Target, a bacterial glycerol-3-phosphate cytidylyltransferase: MKNQTKKVLTVGVFDFFHLGHLNVLESAKGQGDYLIVAVHDDKLNIKGIKFLYTLEERMRIVNSLRFVDEVISYERVDILVENVDFDIFVHGPDQNHQYFKKAFEWCAKNNKQIIELKRTEGISSSKLRDILNNKDI

Starting nanobody: QVQLVESGGALVQPGGSLRLSCAASGFTFRLYTMRWYRQAPGKEREWVAGMYSANGRTSYEDSVKGRFTISRDDARNTVYLQMNSLKPEDTAVYYCNVGSLKGYWGQGTQVTVSS

Computed backbone of the complex, before any changes:
Amino acid sequence: MKNQTKKVLTVGVFDFFHLGHLNVLESAKGQGDYLIVAVHDDKLNIKGIKFLYTLEERMRIVNSLRFVDEVISYERVDILVENVDFDIFVHGPDQNHQYFKKAFEWCAKNNKQIIELKRTEGISSSKLRDILNNKDI
Amino acid sequence: QVQLVESGGALVQPGGSLRLSCAASGFTFRLYTMRWYRQAPGKEREWVAGMYSANGRTSYEDSVKGRFTISRDDARNTVYLQMNSLKPEDTAVYYCNVGSLKGYWGQGTQVTVSS
């Protein structure tokens, strides 16, 4: 076992799991040796966003992926980064609200590498819900 | 709240065997990676073994590979460390932990390997 394992942390909701999620996680794994995926616990999301799957179900789906090494949950990303053992923080372009900015500042101060990945175009949980509701298939 | 309780530590002779247990509560045990660490007197805590949540795979620190086996019982929320062919350098307080998370440590269990 190498003592110099590069540990990657990435975060997300991962509801309505789709190809875009898969691509981001595979790319995140490619940045290092050990991929930690933190799945959002919606306890703090009081604005009524309805998720298809519970936290446990979303964690179970992500845990089934071959290139994912560890799954945890989190409520706030700025707190999460202080409490996980990782080397590289990988995020998507839309992950930029105030708590992400605090997380990025902490990462910079603590010599954590930050990498932004591209999203897969044309695929989102919103689009999938729209397709199903319109029953175009 | 997460709670971890290690047990099974004892004084054993070189070449002996011992099985450690870690009872866990406060989280959905089957979804989380579990790890064993140890801390010898005057040394930093070091990783020993892991049981990954994502694929059931195990990994071991080189000095214990072939001698130690990590396992889990999801029905009992318990992770185990079977330690065979024990050596004096295995003397330490042993801790379990929840994957890569910091700050969830129990009291540990003392393993002493001595003649």
């Amino acid at each position: 076992m190498k003592n110099q394992t590069k540990k990657v942390l990435t975060v997300g909701v991962f509801d309505f799991f789709h190809l875009g999620h898969l691509n981001v996680l595979e790319s995140a794994k490619g940045q290092g040796d050990y991929l930690i995926v933190a799945v959002h616990d919606d306890k703090l999301n009081i604005k009524g966003i309805k998720f298809l799957y519970t936290l446990e179900e979303r964690m179970r789906i992500v845990n089934s992926l071959r290139f994912v090494d560890e799954v945890i949950s989190y409520e706030r990303v700025d707190i999460l980064v202080e409490n996980v053992d990782f080397d590289i923080f990988v995020h998507g372009p839309d992950q930029n609200h105030q708590y992400f900015k605090k997380a990025f500042e902490w990462c910079a101060k603590n010599n954590k590498q930050i990498i932004e990945l591209k999203r897969t175009e044309g695929i989102s949980s919103s689009k999938l819900r729209d397709i199903l509701n319109n029953k175009d298939i | 709240q997460v709670q971890l309780v290690e047990s099974g530590g004892a004084l054993v002779q070189p070449g002996g065997s011992l099985r450690l247990s870690c009872a866990a509560s406060g989280f959905t045990f089957r979804l989380y990676t579990m790890r064993w660490y140890r801390q010898a007197p005057g040394k930093e805590r070091e990783w020993v073994a892991g049981m990954y949540s994502a694929n059931g795979r195990t990994s071991y620190e080189d000095s214990v590979k072939g001698r130690f086996t990590i396992s889990r019982d999801d029905a009992r929320n318990t992770v185990y460390l079977q330690m065979n062919s024990l050596k004096p350098e295995d003397t330490a307080v042993y801790y379990c932990n929840v994957g890569s998370l910091k700050g969830y440590w129990g009291q540990g269990t003392q393993v002493t390997v001595s003649s």

The target site spans a helix bearing Glu56, Met59 and Asn63, an acidic Asp69 leading into a strand with Glu70 and Ile72, neighboring Tyr34 and Ile36, and the stretch from Asn83 to Asp85. Nothing here is measured; all structures and outcomes are predicted. Numbering is sequential along each chain, not by an antibody scheme. Substituted residues are always the binder's, and their contact partners the target's. Each variant is compared with the incumbent, the best design so far.

## Across three loops

What do R30G, L31F, Y52R and S100A do together? Arg30 forms a salt bridge with Glu56, Leu31 lies against the helix, Tyr52 touches Tyr34, and Ser100 hydrogen-bonds to Glu70.

Predicted binding is far weaker, and no reliable pose emerges. Losing two polar partners for the target's glutamates may contribute.

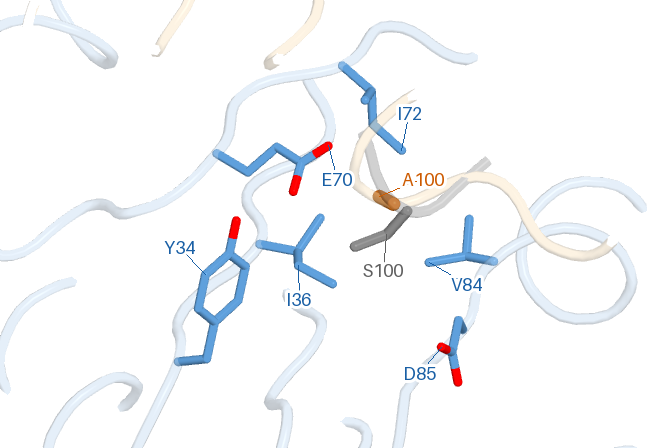
S100A near target Ile36, Glu70 and Asp85, with the old side chain gray, the new orange and target residues blue. The close-ups each come from a single predicted structure, whose polar contacts are dashed; the text goes by what most predictions agree on, which may be fewer bonds.

## Proline in CDR3

How does K102P fare? Lys102 rests along Asn83, Val84 and Asp85, sharing a backbone hydrogen bond with Asn83.

It is a much poorer predicted binder and cannot be placed with confidence. Proline lacks an amide hydrogen and restricts the backbone, so it probably disrupts that pairing.

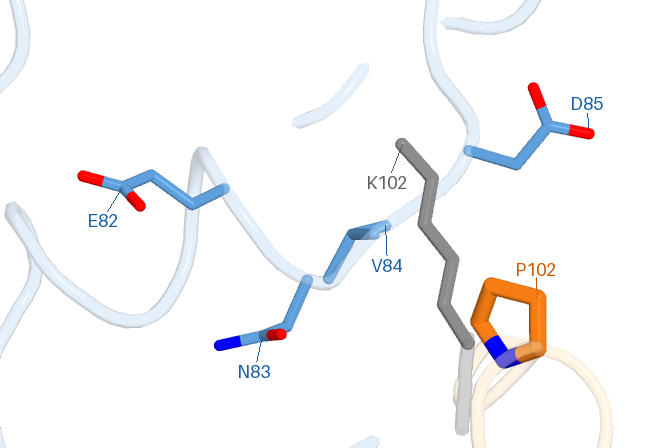
K102P beside target Asn83, Val84 and Asp85.

## Aromatics in CDR3

What about V98F, S100W, L101Y and K102M? Val98 grazes Glu70, Ser100 bonds to it, Leu101 contacts Ile72, and Lys102 pairs with Asn83.

These substitutions are predicted to destabilize the complex severely. The new contacts are uncertain, but three rings may overcrowd a closely fitted loop.

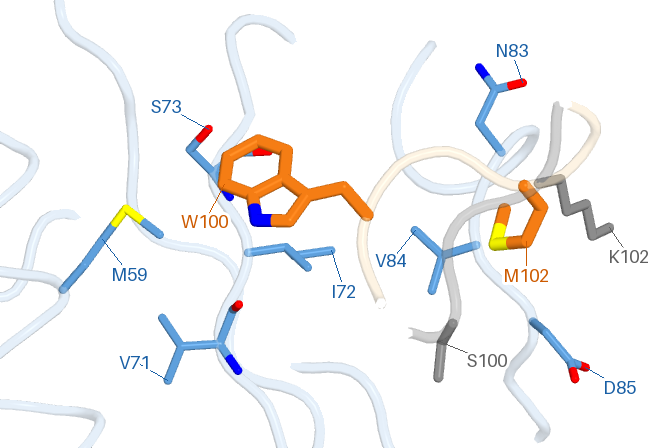
S100W and K102M with target Ile72, Asn83 and Asp85.

## CDR1 and position 55

What follows from R30F, Y32V, T33V and N55Q? Arg30 pairs with Glu56, Tyr32 covers Met59 and Ile72 while bonding to Ser73, and Thr33 touches Glu70. Asn55 has no lasting partner.

The variant is predicted to bind far worse, with no dependable pose. Removing both a salt bridge and an aromatic ring from CDR1 is a plausible cause.

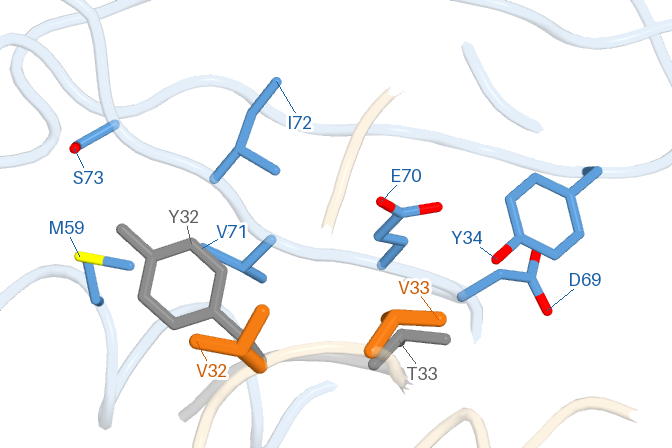
Y32V and T33V near target Met59, Glu70 and Ile72.

## Two substitutions per loop

How do Y52H, S59A, S100Y and K102E compare? Tyr52 meets Tyr34, Ser59 lacks a steady contact, Ser100 sits against Ile36 and Glu70, and Lys102 borders Asp85.

Predicted binding is much weaker and the pose unresolved. Tyrosine may be too large at 100, and glutamate at 102 could repel Asp85.

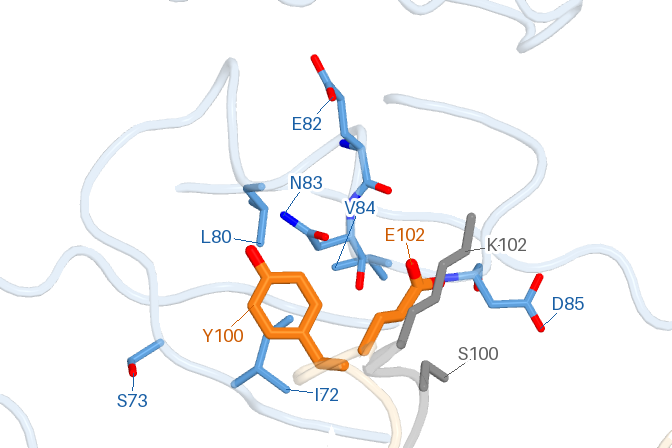
S100Y and K102E beside target Ile72, Asn83 and Asp85.

## Aspartate in CDR2

What happens with S53D, where the serine hydrogen-bonds to Asn63?

The variant is a poorer predicted binder. Aspartate keeps the bond, so the contacts do not explain this. Its charge may be unwelcome near the target's Asp69 and Glu70.

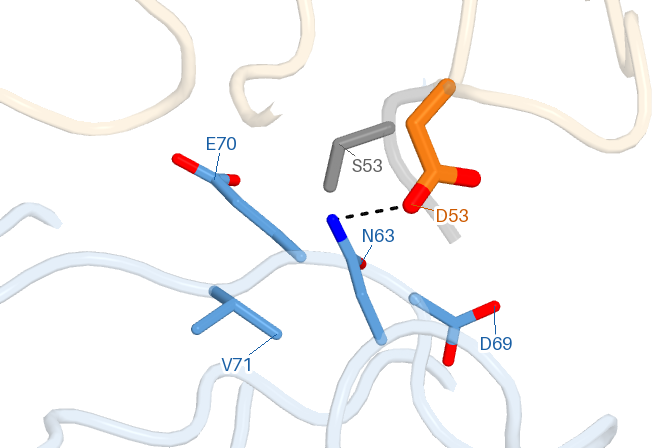
S53D with target Asn63, Asp69 and Glu70.

## Positions 31, 54, 55 and 102

What comes of L31F, A54S, N55G and K102P? Leu31 nestles among Glu56, Met59 and Arg60, Ala54 touches Asn63, Asn55 has no regular partner, and Lys102 bonds to Asn83.

The set is predicted to destabilize the complex greatly, leaving no trustworthy pose. K102P alone has a similar effect and may suffice to explain it.

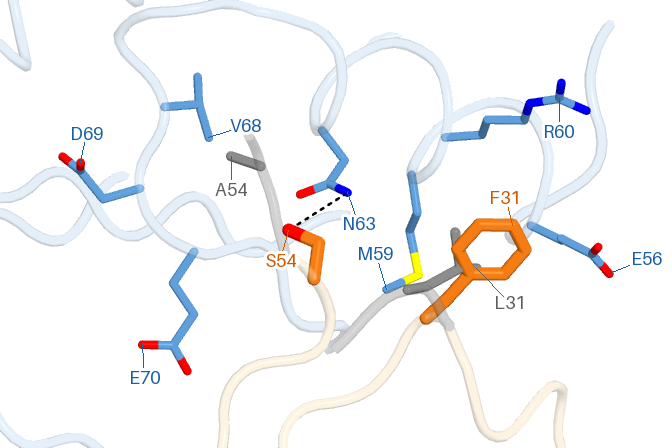
L31F and A54S near target Glu56, Met59 and Asn63.

## Along CDR2

What do Y52R, S53A, N55F and S59K bring? Tyr52 contacts Tyr34 and Ser53 bonds to Asn63, while Asn55 and Ser59 engage nothing steadily.

This is a better predicted binder and becomes the incumbent. Arg52 hydrogen-bonds to the target backbone at Asn63, Leu65 and Val68 and leans on Asp69. Phe55 rests on Ser64, Lys59 grazes Asp69, and Ala53 only brushes Asn63. The binder's Thr33 gains a bond to the Asp69 backbone. Broader contact and positive charge near an acidic patch probably help, though no substitution can be credited alone.

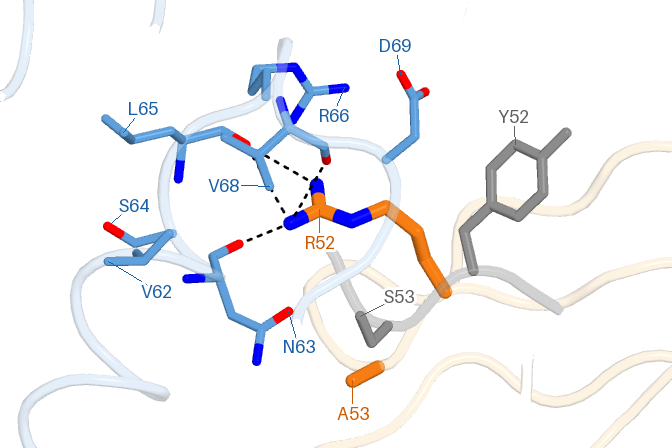
Y52R and S53A beside target Asn63, Leu65, Val68 and Asp69.

## Asparagine at 52

How does R52N fare, replacing the arginine that bonds to the target backbone?

Predicted binding is stronger, making this the incumbent. Asn52 only skims Asp69, but the binder's Arg57 gains a bond to the Val68 backbone, and both Arg57 and Lys59 have salt bridges with Asp69. The smaller residue may give these neighbors room, outweighing a new approach between like charges, binder Lys65 and target Lys2.

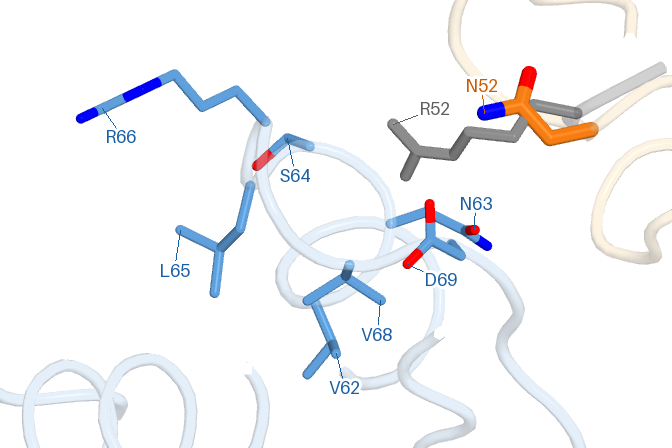
R52N near target Asn63, Val68 and Asp69.

## Positions 31, 55, 100 and 101

What is the effect of L31F, F55N, S100K and L101N? Leu31 and Phe55 lie on the target helix, Ser100 bonds to Glu70, and Leu101 contacts Ile72.

The variant is predicted to bind much worse and has no convincing pose. Lost nonpolar contact at 55 and 101 could be responsible, as could crowding at 31 or 100.

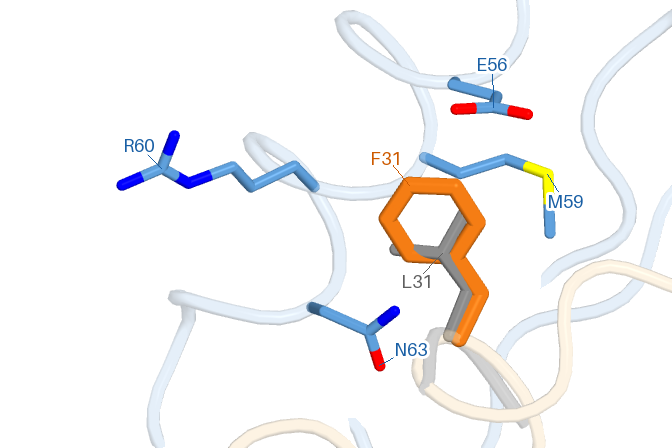
L31F with target Glu56, Met59, Arg60 and Asn63.

## Positions 31, 59, 100 and 101

What if L31F, S100K and L101N come with K59S instead? Phe55 stays, and the lysine paired with Asp69 changes.

Again predicted binding is far weaker, with the contacts undetermined. The three shared substitutions are likely suspects, although losing the salt bridge may add to the cost.

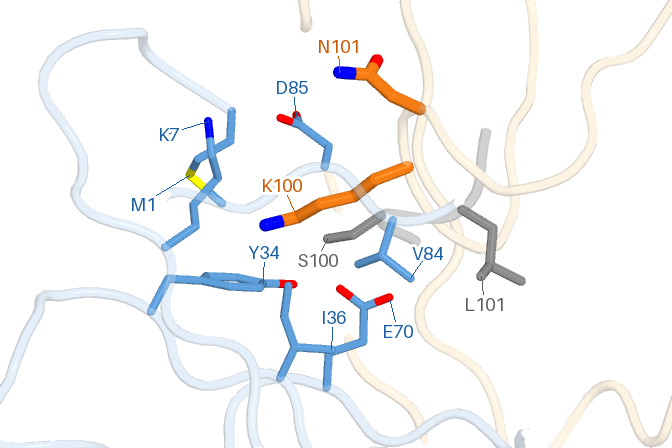
S100K and L101N near target Ile36, Glu70 and Asp85.

## Hydroxyls and arginines

How do Y32F, F55Y, K59R and G99R perform? Tyr32 bonds to Ser73, Phe55 touches Ser64, Lys59 pairs with Asp69, and Gly99 just reaches Glu70.

They make a far poorer predicted binder, without a reliable pose. Arginine may not fit where glycine sits, and phenylalanine at 32 lacks the hydrogen-bonding hydroxyl.

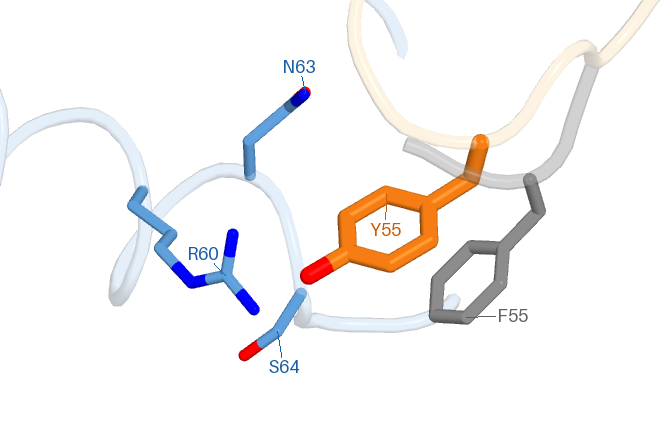
F55Y beside target Arg60, Asn63 and Ser64.

## Asparagine at 101

What does L101N do alone, where leucine lies against Ile72?

It is predicted to destabilize the complex sharply, and the pose becomes uncertain. Asparagine is similar in size but polar, suggesting that hydrophobic contact matters here. This could also account for both earlier variants containing L101N.

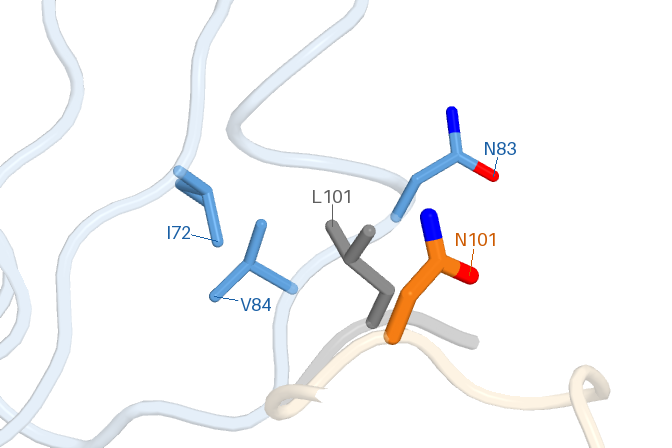
L101N with target Ile72, Asn83 and Val84.

## Positions 28, 30, 52 and 100

Where do T28P, R30I, N52T and S100I lead? Thr28 and Arg30 both bond to Glu56, Asn52 skims Asp69, and Ser100 bonds to Glu70.

Predicted binding is much weaker. Pro28 touches Glu56 without bonding, Ile30 loses steady contact, and Thr52 still grazes Asp69. Ile100 keeps the backbone bonds and packs more widely, but loses the side-chain bond to Glu70. Binder Thr33 also loses its Asp69 bond, and Trp47 its contact with target Met1. Extra packing apparently cannot replace the polar interactions.

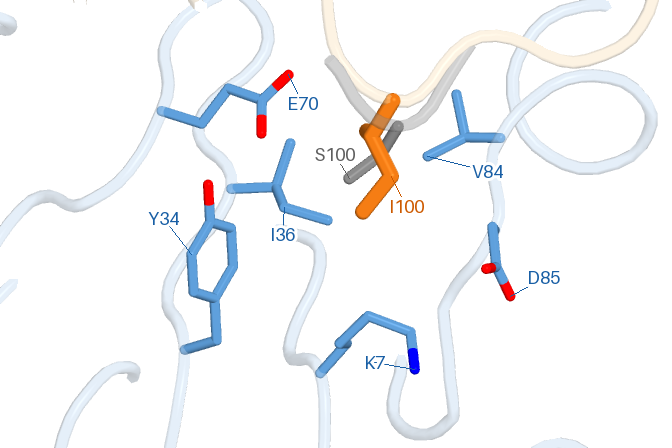
S100I among target Lys7, Ile36, Glu70 and Asp85.

## Tryptophan at 32

What about Y32W, where tyrosine covers Met59 and Ile72 and hydrogen-bonds to Ser73?

The variant is predicted to bind far worse. Tryptophan touches all three but makes no hydrogen bond. The salt bridge from binder Asp62 to target Lys2 disappears, as does the contact of binder Ser100 with Ile36, so the larger ring may shift the whole nanobody.

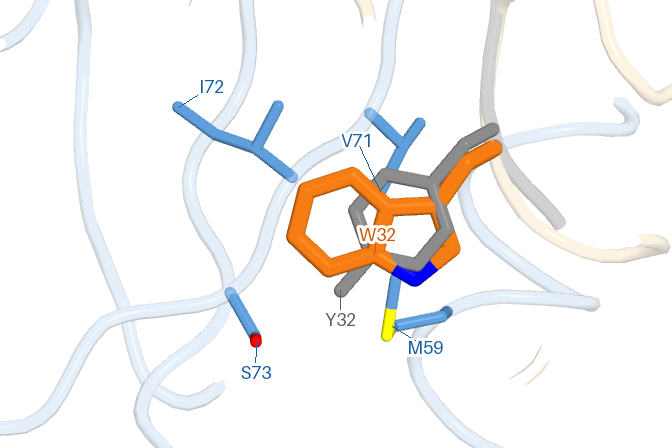
Y32W beside target Met59, Ile72 and Ser73.

## What the target favors

The best design carries Y52N, S53A, N55F and S59K, and is predicted to bind far better than the start: QVQLVESGGALVQPGGSLRLSCAASGFTFRLYTMRWYRQAPGKEREWVAGMNAAFGRTKYEDSVKGRFTISRDDARNTVYLQMNSLKPEDTAVYYCNVGSLKGYWGQGTQVTVSS

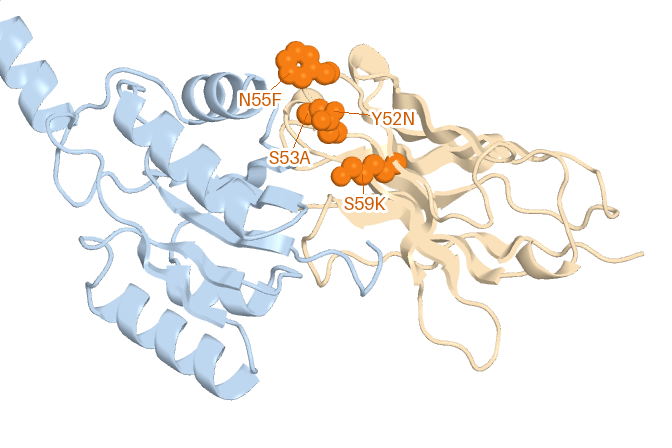
The final complex, with the target pale blue, the binder pale orange and side chains that differ from the start as orange spheres.

The predictions favor preserving CDR1 and CDR3. In CDR1, polar Thr28 and positive Arg30 engage target Glu56, Leu31 fits the helix, and Tyr32 supplies both a ring and a hydrogen bond. CDR3 appears to need a small hydroxyl side chain at 100, a hydrophobic one at 101 and a backbone able to hydrogen-bond at 102. The evidence is clearest at 32, 101 and 102, each changed alone.

In CDR2, the predictions prefer asparagine to arginine at 52, alongside a small neutral residue at 53, an aromatic at 55 and positive side chains at 57 and 59 facing target Asp69, although those features are not tested separately. They argue against aspartate at 53, tryptophan at 32, asparagine at 101, proline at 102 and, less certainly, added bulk in CDR3.